# Editing a minibinder against a TPR-containing Zn-dependent protease

The target is a Zn-dependent protease with TPR repeats from Enterobacteriaceae, possibly just one domain of it: MGSNNYDLARKTLQPLLSADPQNAWYLDLATDIDLGQKKTADAINRLKNAREIRTNPVLQLNLANAYLQGGQAAEAAQILNRYTFSYKDDSNGWDSAGAG

The starting design is an 83-residue minibinder: MFTDEELEEIKEEKKEKIKKILEMVKDNPRQRKPVKKILKNKMDQSEELAKEFIKNGGDPPAEALIELLFVKPEVIKEVLEED

Predicted starting complex, target first:
Amino acid sequence: MGSNNYDLARKTLQPLLSADPQNAWYLDLATDIDLGQKKTADAINRLKNAREIRTNPVLQLNLANAYLQGGQAAEAAQILNRYTFSYKDDSNGWDSAGAG
Amino acid sequence: MFTDEELEEIKEEKKEKIKKILEMVKDNPRQRKPVKKILKNKMDQSEELAKEFIKNGGDPPAEALIELLFVKPEVIKEVLEED
Repeated sequence: MGSNNYDLARKTLQPLLSADPQNAWYLDLATDIDLGQKKTADAINRLKNAREIRTNPVLQLNLANAYLQGGQAAEAAQILNRYTFSYKDDSNGWDSAGAG
Repeated sequence: MFTDEELEEIKEEKKEKIKKILEMVKDNPRQRKPVKKILKNKMDQSEELAKEFIKNGGDPPAEALIELLFVKPEVIKEVLEED
């Protein structure tokens, strides 16, 4: 498989991600590269530790996708049911603590 | 640079993953509508970012990233049209 091309893509992304480490679109690309290289655990860990994981639906969908690739369908379903996908505020949506 | 065969394999893998997510939310409109909107947003943003890299005249490493950025819109469009 084109592992060297994924390394080249990561090399291009690296300075962008270093300059803006919480940028959801750079994190989205990093996830694509990790999953393309079958580095599913790295993708899950990166997304779980993202600052906006509780409020940003792009990151939430990425984490669900990473769980599915890793065979963790229950965790993916939990994300899709637990986090609020809001049309009005994609960067500051609901979090899981809303039951209080 | 990815070969045409590699790109097709990447597209098929991404299609299967998106279809699994859509299947998981197929009976819940409160989840299905937002998932489709996020996918459309990913499609638009991937195209926009790829165009920015092309405008700036990237080197060979940038071309690999550009190729990955264009896979996503193609796949999302195809899956949403079939849904």

The site is mostly helical. Binder helix 1 runs from target Tyr6 past Asp32 to a hydrophobic patch around Leu61, Leu68 and Leu80. Helix 2 covers target Pro57, Val58 and Trp25, while helix 3 lies against target Ala9, Thr12 and Leu29 and reaches the acidic Asp28 and Asp32. All structures and changes in binding here are computed, not measured.

Each trial edits the incumbent, the best design so far.

## Trial 1: Lys42→Gln

Binder Lys42, in helix 2, rests on target Trp25, forms a salt bridge with Asp28 and hydrogen-bonds to Asn62. Our model suggests that the edit has little effect on recognition, so the incumbent stays. Glutamine gives up the salt bridge but keeps the other contacts, implying that the charge is dispensable.

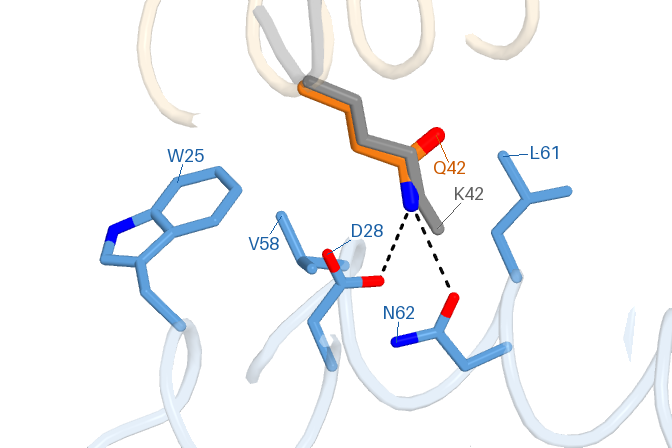
Lys42→Gln beside target Trp25, Asp28 and Asn62, with the old side chain gray, the new one orange and target residues blue. Here and below, any dashes link polar atoms that lie close in one sampled model; the discussion ignores those that don't recur across predictions.

## Trial 2: Lys17→Arg + Pro34→Phe + Lys42→Gln + Lys72→Arg

Binder Lys17 in helix 1 meets target Asn65 and Gln69, and binder Pro34 in helix 2 grazes target Phe85. Binder Lys42 and helix 3's Lys72 both pair with target Asp28, the latter also with Asp32. The predicted outcome is a gain in binding, and all four edits carry forward.

Phe34 lies against target Pro57 and Trp94, Gln42 hydrogen-bonds to target Asp28 and Asn62, and Arg17 and Arg72 retain target Gln69 and Asp28, respectively. Burying the new ring plausibly helps, but no edit can be credited alone.

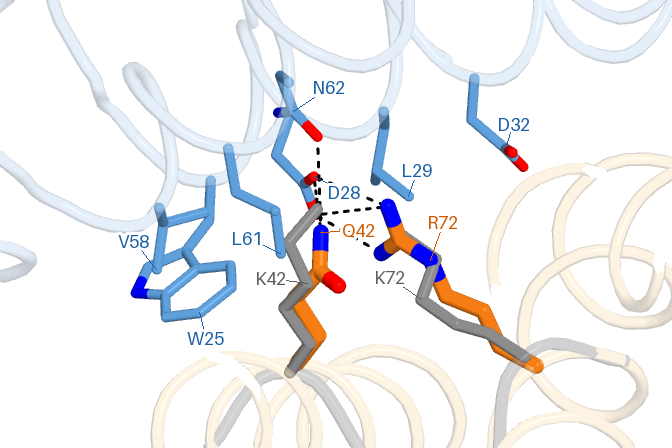
Lys42→Gln and Lys72→Arg with target Trp25, Asp28, Asp32 and Asn62.

## Trial 3: Ile21→Arg

Binder Ile21, in helix 1, sits among target Leu61, Ala64, Asn65, Leu68 and Leu80. The variant is expected to be less able to bind, and is dropped. Arginine hydrogen-bonds to target Asn65 but loses Ala64, Leu68 and Leu80. The polar bond probably cannot repay the cost of placing a charge among leucines.

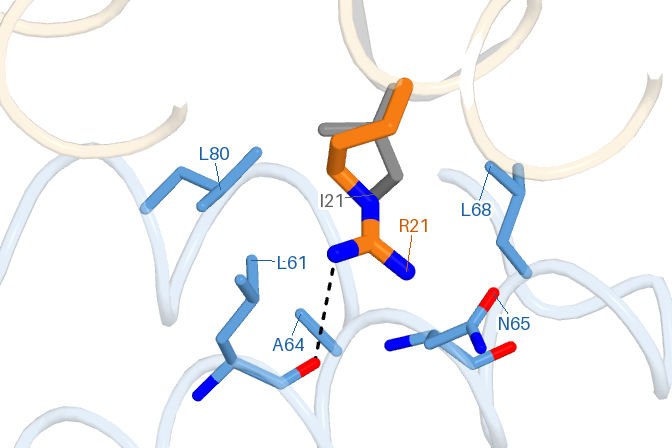
Ile21→Arg among target Leu61, Asn65, Leu68 and Leu80.

## Trial 4: Ile21→Leu

The same isoleucine, facing the target's leucine patch, now becomes its isomer. Our model suggests that this enhances recognition, and Leu21 joins the incumbent.

Leucine touches just target Leu61 and Leu68, while binder Arg17 gains a salt bridge to target Asp32. More extensive packing is evidently not the explanation. Leucine's shape, or its greater preference for helices, may suit the position better.

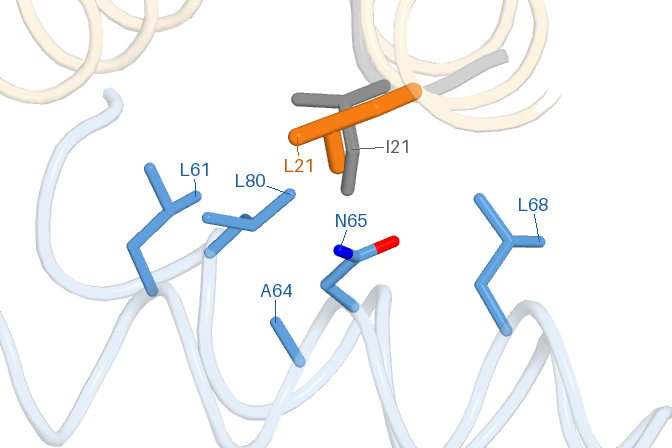
Ile21→Leu among target Leu61, Ala64, Leu68 and Leu80.

## Trial 5: Phe2→Leu + Ile10→Pro + Glu13→Asp + Arg17→Ser

Phe2, in the binder's opening loop, touches target Gly2 and Asn5. Along helix 1, Ile10 meets target Tyr6, Glu13 pairs with target Lys38, and Arg17 reaches target Asp32, Leu35 and Gln69. The computed outcome is a large loss of binding, so the incumbent stands.

The binder shifts. Leu2 has no stable contact, Pro10 only brushes target Tyr6, and Ser17 reaches only target Gln69, though Asp13 keeps the salt bridge. Proline probably distorts the helix, but the other edits may share the blame.

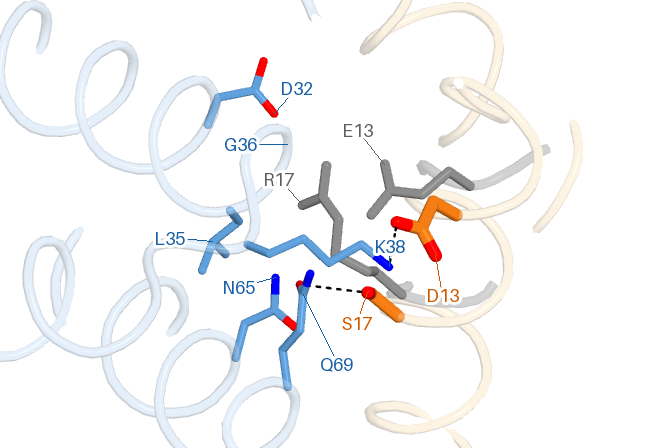
Arg17→Ser and Glu13→Asp near target Asp32, Leu35, Lys38 and Gln69.

## Trial 6: Met1→Ser + Lys37→Arg + Asn41→Met

The backbone of binder Met1 hydrogen-bonds to target Asn5. In helix 2, Lys37 pairs with target Asp95 and Asn41 rests on target Trp25. This variant is predicted to be better able to bind, and becomes the incumbent.

Ser1 keeps the backbone bond, Arg37 trades the salt bridge for packing against target Trp94, and Met41 stays on target Trp25. Methionine may be the better partner for an indole ring, although its effect is not isolated.

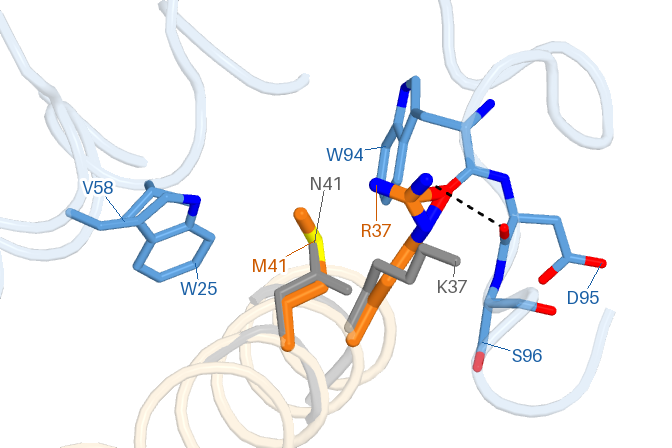
Lys37→Arg and Asn41→Met with target Trp25, Trp94 and Asp95.

## Trial 7: Lys40→Phe + Gln45→Thr + Ala64→Leu

On binder helix 2, Lys40 has no lasting contact and Gln45 touches target Trp25. On helix 3, Ala64 sits against target Asn5 and Ala9. Our model suggests that these edits strongly hinder recognition, and none is kept.

Phe40 finds no partner and Thr45 stays on target Trp25. Leu64 meets target Asn5 and Leu8 but loses Ala9, and binder Phe2 and Glu6 lose contacts nearby. Leucine may be too bulky here, though an exposed phenylalanine or a helix-weakening threonine could also cost.

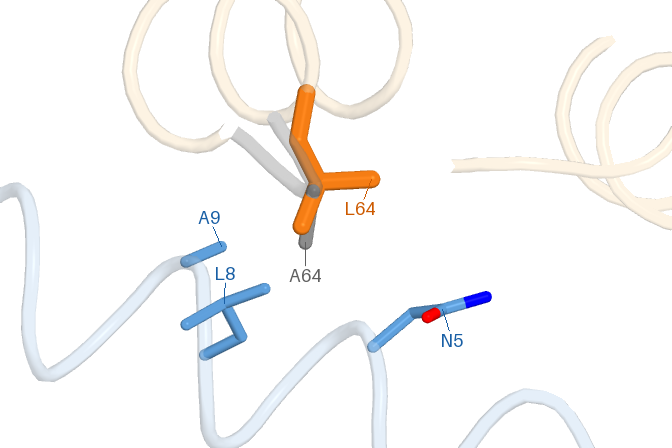
Ala64→Leu against target Asn5, Leu8 and Ala9.

## Trial 8: Arg37→Asn

Binder Arg37 lies against Trp94 in a target loop. The modelled outcome is no real change in binding, and arginine stays. Asparagine hydrogen-bonds to target Tyr87 instead, so either the interactions are comparable or this position contributes little.

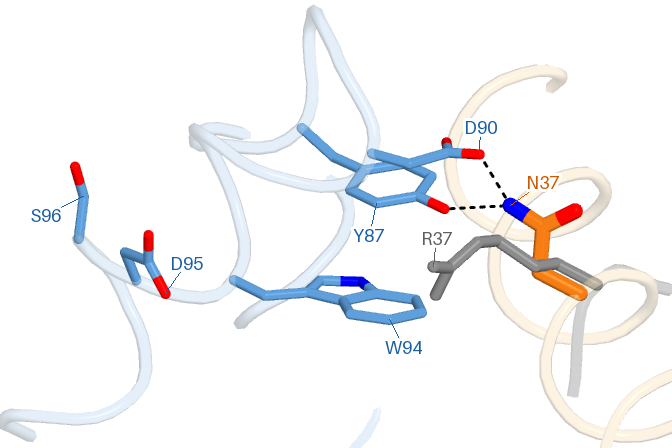
Arg37→Asn near target Tyr87 and Trp94.

## Trial 9: Ser1→His + Arg17→His + Lys33→His + Ala62→Asn

Binder Ser1 bonds through its backbone to target Asn5, and Arg17 spans target Leu35 and Gln69. Binder Lys33 has no regular partner, and Ala62 grazes target Thr12. The variant is expected to bind less well and is set aside.

His17 keeps target Gln69 but loses Leu35, while the other edited positions engage much as before. Binder Met41 also leaves target Trp25, and binder Gln31 and Phe34 leave target Leu80. These scattered packing losses may add up.

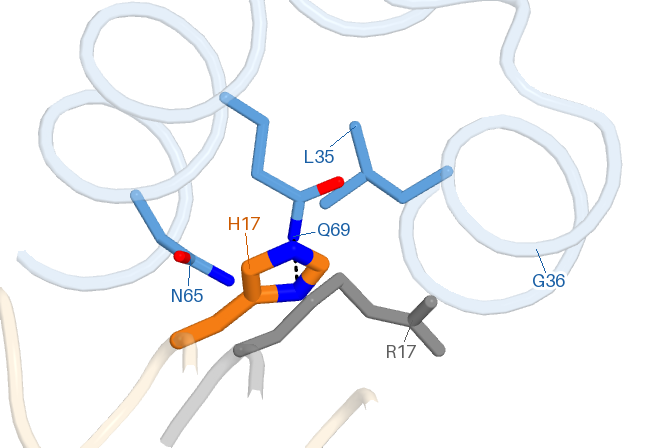
Arg17→His beside target Leu35 and Gln69.

## Trial 10: Leu69→Pro

Binder Leu69, in helix 3, contacts target Leu29. Our model suggests that proline severely hinders recognition, so leucine remains. Pro69 has no stable target contact, and binder Phe2 and Met41 lose packing too. Lacking an amide hydrogen, proline probably disturbs the helix as well as removing a hydrophobic contact.

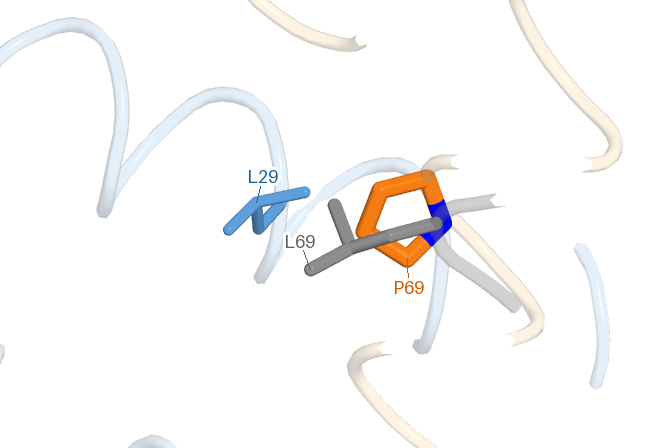
Leu69→Pro opposite target Leu29.

## Trial 11: Phe34→Thr + Val35→Tyr + Met41→Ile

In binder helix 2, Phe34 covers target Pro57, Leu80 and Thr84; Val35 brushes target Leu61; and Met41 rests on target Trp25. The predicted outcome is a loss of binding, leaving the incumbent unchanged.

Thr34 touches target Tyr83 and Thr84, Tyr35 settles on target Leu61, and Ile41 exchanges target Trp25 for Val58. Binder Leu21 loses target Leu61, so tyrosine may be displacing a neighbour, while the other edits give up potentially useful packing.

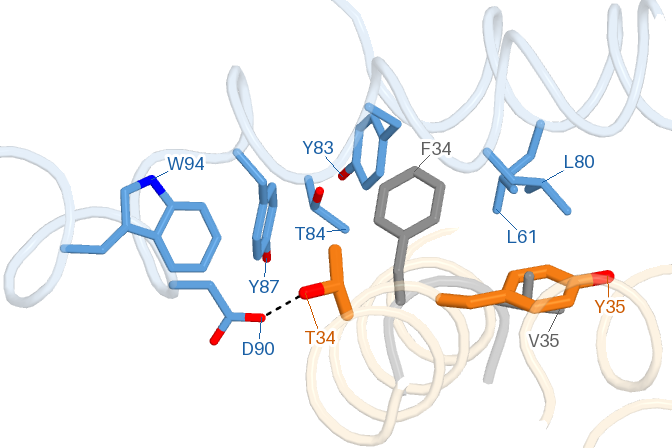
Phe34→Thr and Val35→Tyr with target Leu61, Leu80, Tyr83 and Thr84.

## Trial 12: Leu21→Gln + Gln31→Phe + Asp44→His

Binder Leu21 contacts target Leu61 and Leu68. In helix 2, Gln31 touches target Leu80 and Thr84 and hydrogen-bonds to Asn81, while binder Asp44 has no settled contact. The variant is predicted to be less able to bind and is discarded.

Gln21 leaves the leucines for target Asn65, Phe31 keeps packing but loses the hydrogen bond, and His44 stays unengaged. The resemblance to Arg21 makes polarity at position 21 a likely, though unproven, cause.

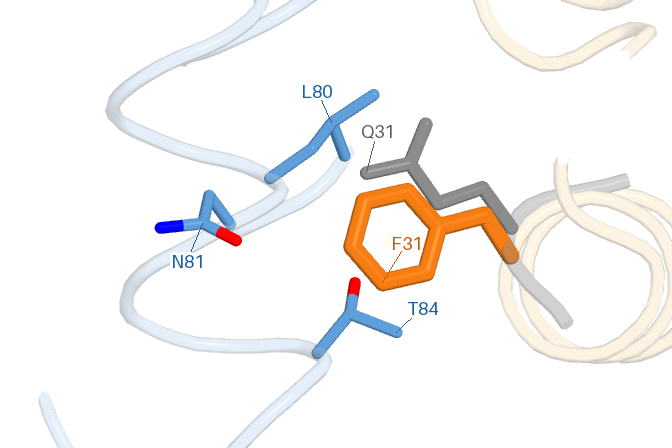
Gln31→Phe against target Leu80, Asn81 and Thr84.

## Trial 13: Arg17→Asn + Gln31→Glu + Ile38→Tyr + Asp44→Asn

Binder Ile38, in helix 2, nestles against target Pro57, Val58 and Leu61; binder Arg17, Gln31 and Asp44 sit as last described. Our model suggests that the combination hinders recognition, and it is not kept.

Tyr38 leaves target Pro57 and Val58 for Asn62 and Trp94, and binder Leu21 again loses target Leu61. Asn17 loses target Leu35, Glu31 bonds to the backbone of target Asn81, and Asn44 remains free. Crowding by tyrosine and shorter reach at 17 could both contribute.

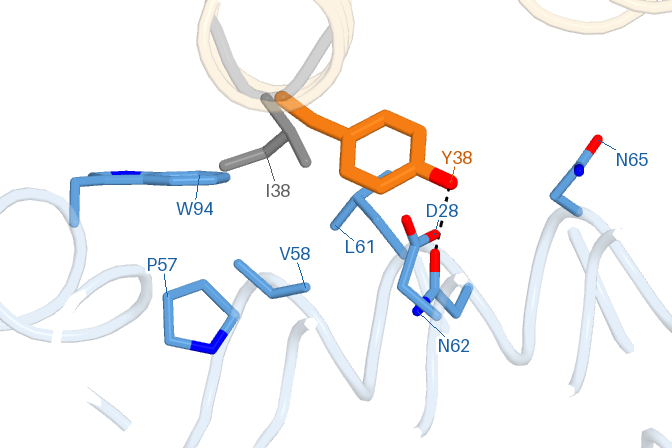
Ile38→Tyr among target Pro57, Val58, Leu61, Asn62 and Trp94.

## Trial 14: Leu49→Arg

Binder Leu49, in helix 2, makes no persistent target contact. The computed outcome is a loss of binding, so leucine stays. Arginine reaches target Trp25, with mixed gains and losses elsewhere, and the contacts do not clearly explain the result. Leucine may support the binder's own fold.

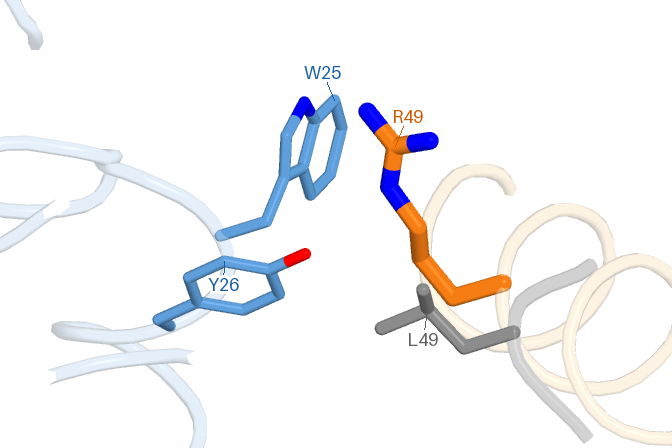
Leu49→Arg near target Trp25 and Tyr26.

## Trial 15: Met24→Phe

Binder Met24, in helix 1, lies on target Leu68, Ala76 and Leu80. The variant is expected to be about as able to bind, and the incumbent holds. Phenylalanine adds target Ala73 and Ala77, but binder Met41 loses target Trp25, among other changes. The patch seems to accommodate a ring without rewarding it.

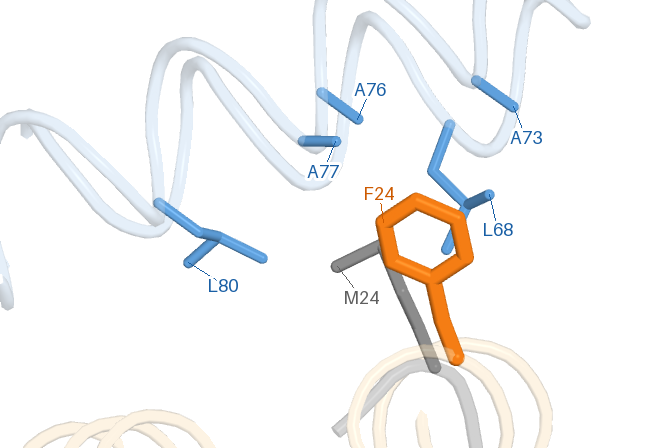
Met24→Phe over target Leu68, Ala73, Ala76, Ala77 and Leu80.

## Trial 16: Met24→Val + Phe34→Trp + Ile38→Ala + Pro61→Glu

Binder Met24, Phe34 and Ile38 cover the surface around target Pro57, Leu61, Leu68 and Leu80, while binder Pro61 in helix 3 bonds through its backbone to target Thr12. Our model suggests that these edits leave recognition essentially unaffected, so none carries forward.

Val24 keeps only target Leu68, Ala38 loses target Val58, and Glu61 preserves the backbone bond. Trp34 spreads onto target Gln60, Leu61 and Tyr87, perhaps compensating for the smaller side chains.

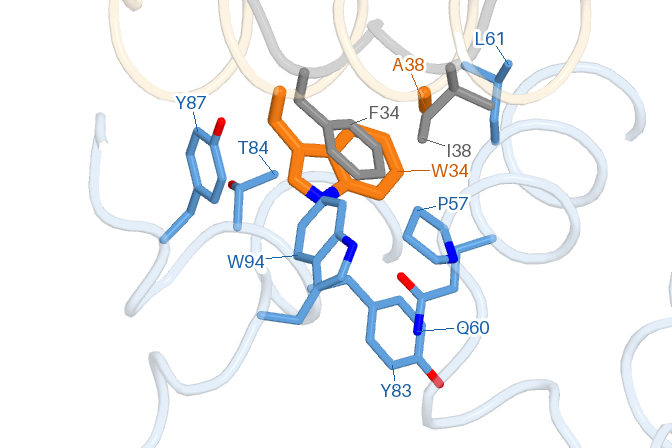
Phe34→Trp and Ile38→Ala with target Pro57, Gln60, Leu61, Thr84 and Tyr87.

## The final design

The best design comes from trial 6 and is predicted to bind far better than the start, with a confidently modelled interface. It carries Met1→Ser + Lys17→Arg + Ile21→Leu + Pro34→Phe + Lys37→Arg + Asn41→Met + Lys42→Gln + Lys72→Arg.

Its sequence is: SFTDEELEEIKEEKKERIKKLLEMVKDNPRQRKFVKRILKMQMDQSEELAKEFIKNGGDPPAEALIELLFVRPEVIKEVLEED

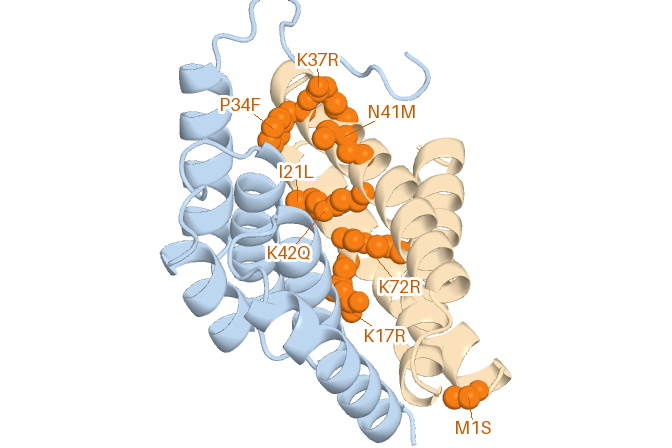
The final complex, with the target pale blue, the binder pale orange and side chains that differ from the start as orange spheres.

## What this target wants

The predictions favor nonpolar side chains over the target's Pro57, Leu61, Leu68 and Leu80 surface. Leucine at binder position 21 has the most direct support, and position 24 accepts methionine or phenylalanine. Combined edits point toward an aromatic at 34, an aliphatic residue at 38 and methionine at 41 against target Trp25. On helix 3, the predictions favor Leu69 against target Leu29 and, less certainly, a small residue at 64.

Around target Asp28 and Asp32, the favored binder places Lys14, Gln42 and Arg72, with its long Arg17 reaching target Leu35 and Gln69. Not every salt bridge matters, since positions 37 and 42 tolerate neutral amides.

The predictions argue against proline within the contacting helices, charged or polar residues at 21, arginine at 49, and possibly tyrosine at 35 or 38, where a new contact appears to come at a neighbour's expense.